User: How can a nanobody grip a surface that mixes charged side chains, exposed backbone and a few greasy groups? The target is a C2 domain-containing protein from Gregarina niphandrodes.

Target: MQLSVTIHSAAGFQKHTGLVDKTDIYVELQCGAQSWRTSVAKDAGSHGSFEETWTFEADPGLSEILIKACDAKHLQSDELLAQGKIHFDQRPGFFYTGEVALQDDKHGREPCIRMTIQCS

Starting nanobody: QVQLQESGGGLVQPGGSLTLSCAASGYTSGNSDMGWFRQAPGKENEGVAAIWSSDGYTTYADSVKGRFTISRDNAKDTVYLRMNSLKPEDTAIYYCASTPYDGGSGPIQKYWGQGTQVTVSS

Backbone model:
């Protein structure tokens, strides 16, 4: 079925390592063998705004999207900030909009992604 | 697909200057991070300088701050590294790299050039 997934915003990514550093956040999604990413939200700090939509044909039987929030680094590898999953039903008219809590793998912050999922 | 071509390396005396160039082809404009990395013999690859295409934000390794300047000609998709006050410890192969952060299908990928040798010796 065709899925439309919109990433509205990301919040709760206050990264503090004792440096005056700007966090450049992007979001990766994976559904089965397919993946997608937003553009980078420059200087996002604790909040990033995106309003970017991924539309694709989901393979039959899939019901889960993996979510990763990443920090775009300049002089080293990008850093995973938080990750999570969201469930959806592959049925016509499925609709979800809301916040998805992510697991922060550093300091127990409460990051989240505001997103919308539509099946058609 | 992004392709990167470095030039400008060579042999220089300590205290001298060189300018490296990296010409990019393919889709690298807009929301991308371009920069220079170097690898000295027996050492790991280290980031040297980077520039963000959309707003020109620059970052430098501490070891080169004040001596190296990165710049970009957005019209030609070319990034430059001006290296002044060169020291023997700057001897390395310098690689251009590009990470296009424009949204889209597939994973984020970093692209690398072939490298250009910089040798600083008496």
């Amino acid at each position: 079925m065709q899925l439309s997934v919109t990433i509205h915003s990301a919040a709760g990514f206050q990264k503090h390592t004792g440096l005056v550093d700007k966090t450049d956040i992007y979001v990766e999604l994976q559904c089965g063998a397919q993946s997608w990413r937003t553009s980078v939200a420059k200087d996002a700090g604790s909040h990033g705004s995106f309003e970017e939509t991924w539309t694709f044909e989901a393979d039959p039987g899939l019901s889960e999207i993996l979510i990763k929030a990443c920090d775009a680094k300049h002089l080293q590898s990008d850093e995973l900030l938080a990750q999570g999953k969201i469930h959806f039903d592959q049925r016509p008219g499925f609709f979800y909009t809301g916040e998805v809590a992510l697991q922060d793998d550093k300091h127990g912050r409460e990051p989240c992604i505001r997103m919308t999922i539509q099946c058609s | 697909q992004v392709q990167l071509q470095e030039s400008g390396g060579g042999l220089v005396q300590p205290g001298g200057s060189l300018t490296l160039s990296c010409a990019a082809s393919g889709y690298t404009s807009g929301n991308s991070d371009m920069g220079w990395f170097r690898q000295a013999p027996g050492k790991e690859n280290e980031g040297v300088a980077a520039i963000w295409s959309s707003d020109g934000y620059t970052t430098y390794a501490d070891s080169v701050k004040g001596r190296f300047t990165i710049s970009r000609d957005n019209a030609k998709d070319t990034v430059y590294l001006r290296m002044n006050s060169l020291k023997p410890e700057d001897t390395a192969i310098y690689y251009c790299a590009s990470t296009p952060y424009d949204g889209g299908s597939g994973p984020i990928q970093k692209y690398w050039g072939q490298g250009t040798q910089v040798t600083v010796s008496s």

Expert: It must cover the nonpolar groups while replacing the hydrogen bonds that polar groups make with water. All structures and outcomes here are computed, not measured. Numbering is sequential along each chain, without an antibody scheme.

User: What does P107V do in the binder's CDR3?

Expert: Pro107 only grazes target Arg37. Predicted affinity falls sharply, and the mutant has no reliable pose. Proline's rigid ring may help shape the loop.

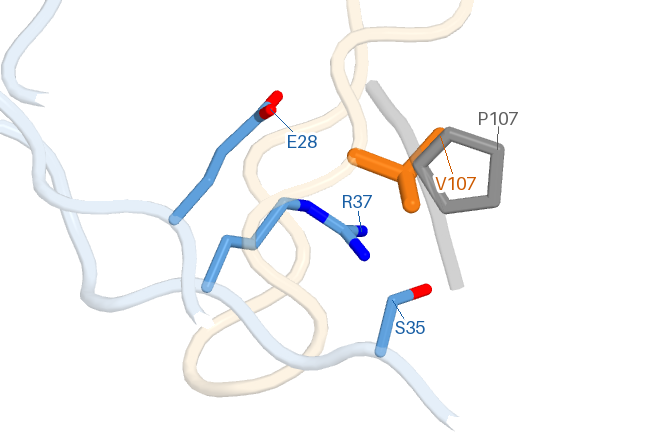
P107V is overlaid on the baseline pose, with the old side chain gray, the new one orange, and target Glu28, Ser35 and Arg37 blue. Here and below, any dashes link polar atoms that lie close in one sampled model; the description keeps to bonds found in a majority of the models.

User: And T59S with G104Q?

Expert: Thr59 in CDR2 rests against target His74 and Leu75, while Gly104 in CDR3 hydrogen-bonds to the backbone of target Arg37. The modelled interaction gets much weaker, with no dependable placement. Losing either threonine's methyl or glycine's flexibility could be responsible.

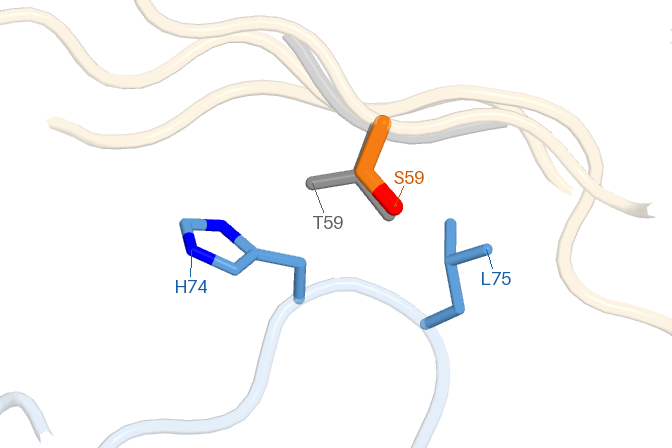
T59S is overlaid on the baseline pose beside target His74 and Leu75.

User: What about S54N and T99V?

Expert: Neither Ser54 in CDR2 nor Thr99 in CDR3 steadily touches the target. The pair is predicted to diminish binding greatly and leaves the pose uncertain. The contacts don't explain why.

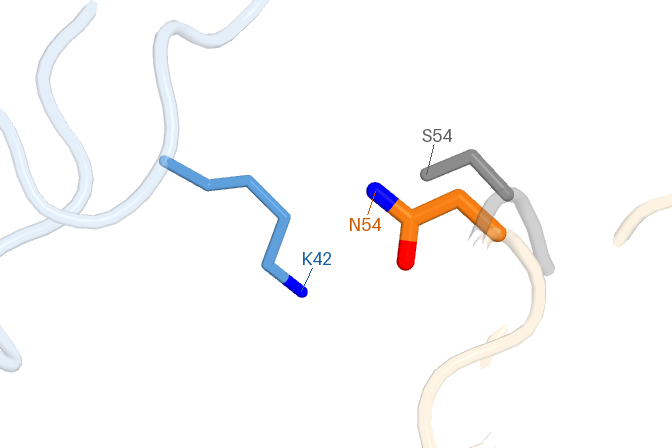
S54N appears with target Lys42.

User: How does I108V fare?

Expert: Ile108 in CDR3 lies against target Tyr26 and Arg37. Predicted affinity rises, and this mutant becomes the baseline. Valine keeps both contacts, and the binder's Pro107 gains a backbone hydrogen bond to Arg37. A smaller side chain may let the loop settle closer.

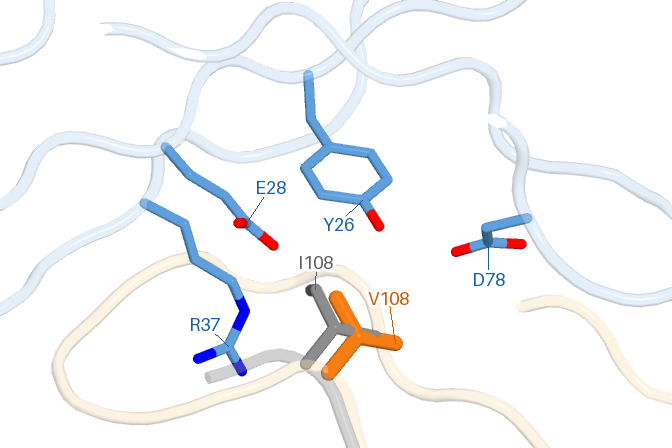
I108V is shown with target Tyr26, Glu28, Arg37 and Asp78.

User: What happens with T99M and K110R?

Expert: Thr99 and Lys110, both in CDR3, lack lasting target contacts. This mutant is expected to be a far weaker binder and has no clear pose. No lost contact accounts for that, though loop shape might.

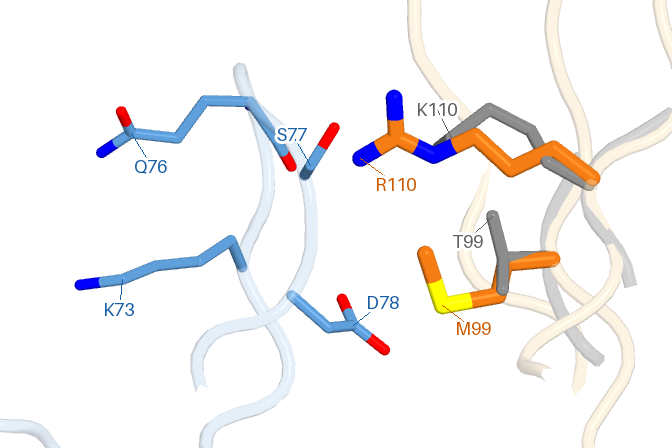
T99M and K110R are overlaid on the baseline pose with target Lys73, Gln76 and Asp78.

User: And Y101L with D102L?

Expert: In CDR3, Tyr101 nestles among target Tyr26, Val40, Ala72 and Asp78, hydrogen-bonding to Asp78 and pairing backbones with Val40. Asp102 brushes target Ser39. Predicted affinity falls steeply, and no trustworthy pose emerges. Leucine's side chain cannot hydrogen-bond to Asp78, a plausible cost, although either change could contribute.

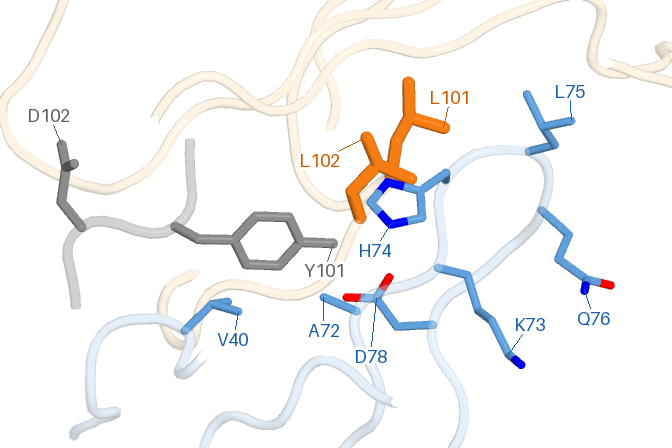
Y101L and D102L are overlaid on the baseline pose near target Val40, Ala72 and Asp78.

User: What of N31L plus V108L?

Expert: Asn31 in CDR1 skims target Ser39 and Val40, and Val108 sits on target Tyr26 and Arg37. The modelled interaction gets far weaker, leaving the placement unresolved. Leucine may crowd the space that suits valine, but its effect isn't separated from N31L.

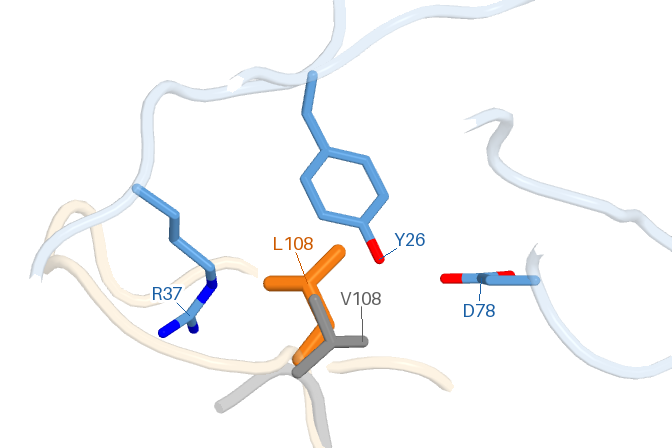
V108L is overlaid on the baseline pose beside target Tyr26, Arg37 and Asp78.

User: What does G103K do alone?

Expert: Gly103 in CDR3 lightly touches target Arg37, Thr38 and Ser39. The change is predicted to diminish binding severely, with no convincing pose. Lysine may be too long here, or be repelled by Arg37.

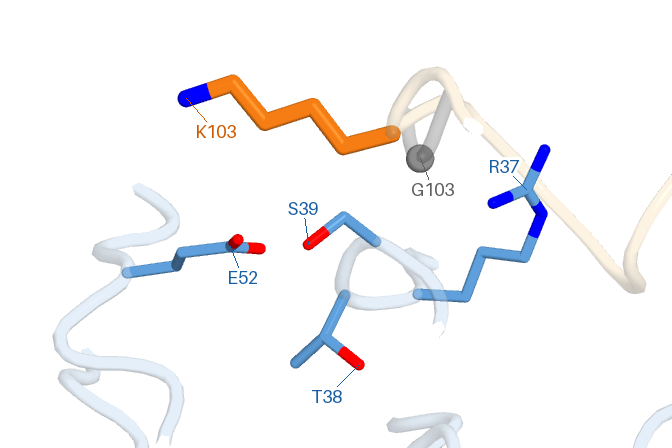
G103K appears with target Arg37, Thr38, Ser39 and Glu52.

User: And G103A with G104S?

Expert: Gly103 skims that same stretch, and Gly104 pairs backbones with target Arg37. Predicted affinity falls a long way, and the pose is uncertain. The turn may need a backbone shape that favors glycine at one of these positions.

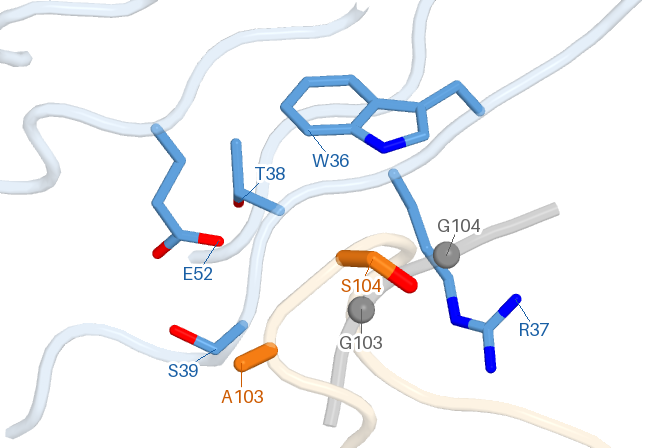
G103A and G104S are overlaid on the baseline pose along target Trp36 to Ser39.

User: How about Y57E with K110R?

Expert: Tyr57 in CDR2 makes only glancing contact with target Lys22 and His74, and Lys110 has no steady partner. The modelled interaction gets stronger, so both changes enter the baseline. Glu57 forms a salt bridge with target Lys42, and Arg110 hydrogen-bonds to the backbone of target Lys73 and Gln76. Either could help. Since K110R is tolerated here, T99M looks the likelier cause of the earlier loss.

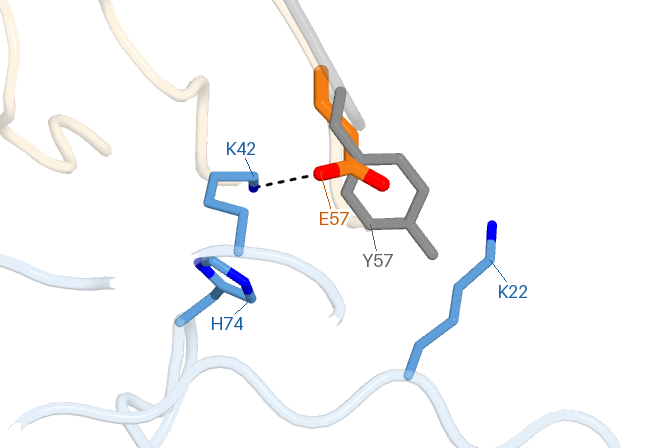
Y57E is shown with target Lys22, Lys42 and His74.

User: What follows from T59N and P107K?

Expert: Thr59 leans on target His74 and Leu75, and Pro107's backbone hydrogen-bonds to target Arg37. A much weaker binder is expected, without a settled pose. Asparagine may fit poorly, while lysine removes proline's rigidity and puts positive charge near Arg37.

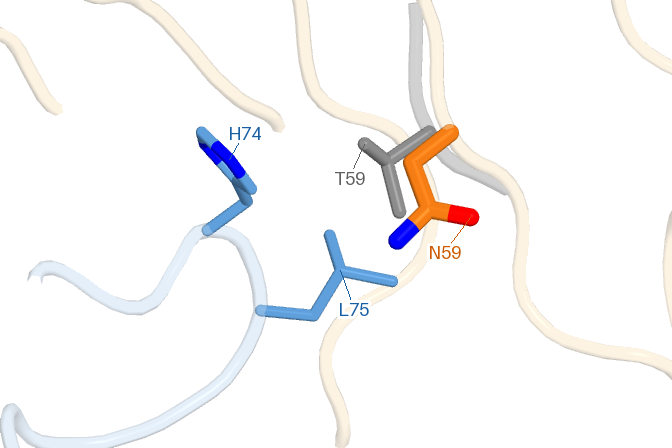
T59N is overlaid on the baseline pose beside target His74 and Leu75.

User: And Y101R with G103A?

Expert: Tyr101 contacts target Tyr26, Val40, Ala72 and Asp78, while Gly103 brushes target Arg37 to Ser39. The pair is predicted to boost binding and joins the baseline. Arg101 keeps the Val40 and Ala72 contacts, forms a salt bridge with Asp78 and hydrogen-bonds to target Lys73's backbone. Ala103 rests on target Thr38. Elsewhere, binder Trp52 meets target His74, and binder Asp102 and Ser105 gain backbone hydrogen bonds to Arg37. Charge pairing and a snugger fit may both contribute. Alanine's acceptance here also casts suspicion on G104S in the earlier pair.

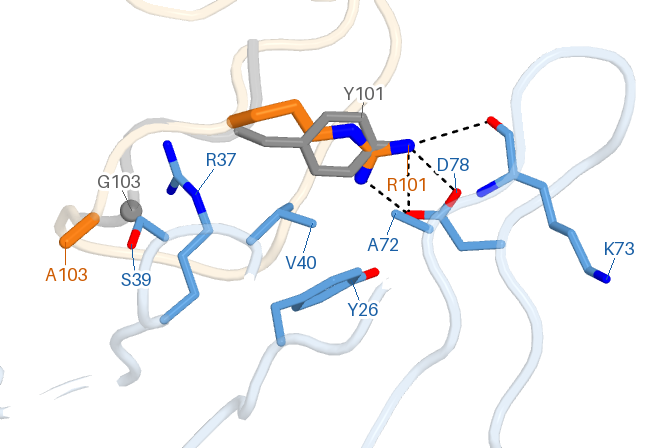
Y101R and G103A appear with target Arg37, Val40, Ala72, Lys73 and Asp78.

User: What do E57Y and A103G do together?

Expert: Glu57 pairs with target Lys42, and Ala103 touches target Thr38. With the original residues restored, predicted affinity falls sharply and no reliable pose remains. The salt bridge, the methyl contact or both probably matter.

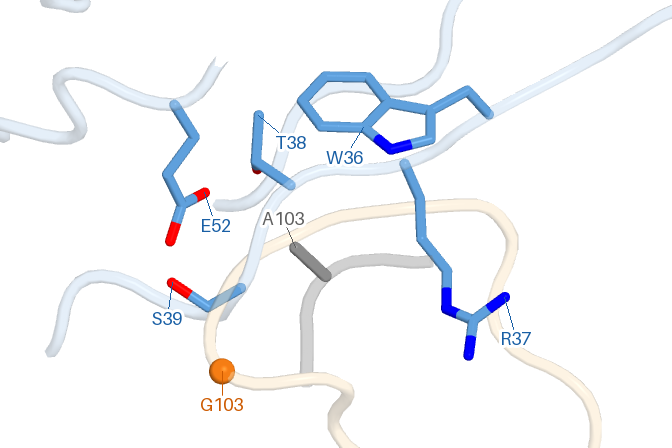
A103G is overlaid on the baseline pose near target Arg37, Thr38 and Ser39.

User: What about G104E and G106Q?

Expert: Both glycines hydrogen-bond through their backbones to target Arg37, and Gly106 also pairs with target Ser35. The modelled interaction gets much weaker. Both new residues still bond to Arg37, and Glu104 lies against it, but the Ser35 pairing disappears. Backbone hydrogen bonds from binder Ser105 to Arg37 and binder Val108 to target Glu28 also go, suggesting that the added side chains distort the loop.

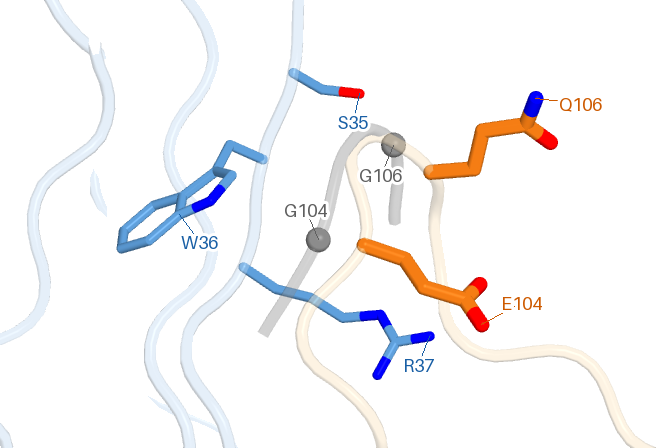
G104E and G106Q are shown with target Ser35, Trp36 and Arg37.

User: And G104V with S105D?

Expert: Gly104 and Ser105 both make backbone hydrogen bonds to target Arg37. Predicted affinity falls, though less steeply than for the previous mutant. Val104 keeps its bond, but Asp105 merely grazes target Ser35, Trp36, Arg37 and Trp54. Binder Pro100 and Pro107 gain backbone bonds to Arg37, so the contacts alone don't explain the loss. Loop strain might.

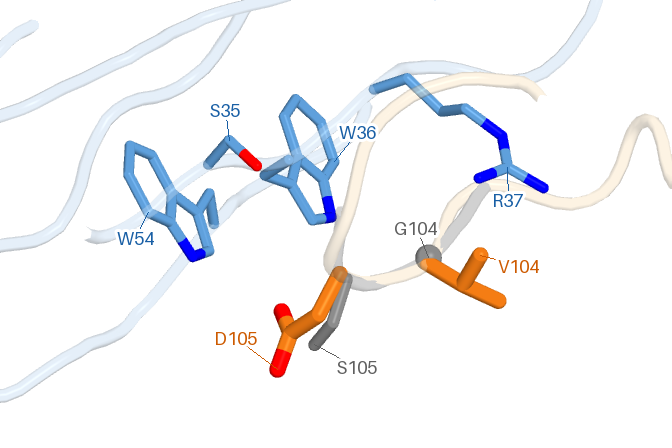
G104V and S105D appear with target Ser35, Trp36, Arg37 and Trp54.

User: Which design comes out best overall?

Expert: The baseline carrying Y57E, Y101R, G103A, I108V and K110R. It is expected to be a far stronger binder than the start, and its interface is confidently predicted.

Final nanobody: QVQLQESGGGLVQPGGSLTLSCAASGYTSGNSDMGWFRQAPGKENEGVAAIWSSDGETTYADSVKGRFTISRDNAKDTVYLRMNSLKPEDTAIYYCASTPRDAGSGPVQRYWGQGTQVTVSS

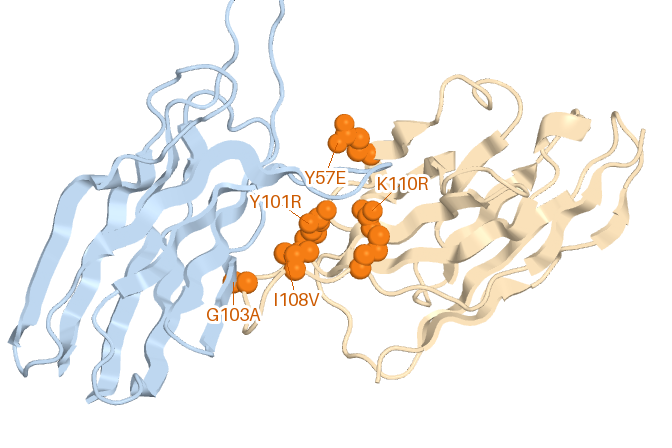
The final complex has the target in pale blue, the binder in pale orange and the changed side chains as orange spheres.

User: So what does this target want from a binder?

Expert: The predictions favor a CDR3 whose backbone, from positions 102 to 106, hydrogen-bonds along the target strand bearing Ser35 and Arg37. Compact residues suit this loop: alanine at 103, glycine at 104 and 106, serine at 105, proline at 107 and valine at 108.

Around that strand, they favor complementary charges and hydrogen bonds. Binder Asp55 and Glu57 meet target Lys42, binder Arg101 meets target Asp78, and binder Arg110 reaches the target's loop backbone. Binder Phe37, Ala50, Trp52 and Thr59 supply aromatic and small side chains around target His74 and Leu75.

The predictions argue against lysine at 103 and against replacing Pro107. Every mutant altering Thr59, Thr99 or Gly104 also loses predicted affinity, though always alongside another change. Among the gains only I108V is isolated, so the others are supported as pairs.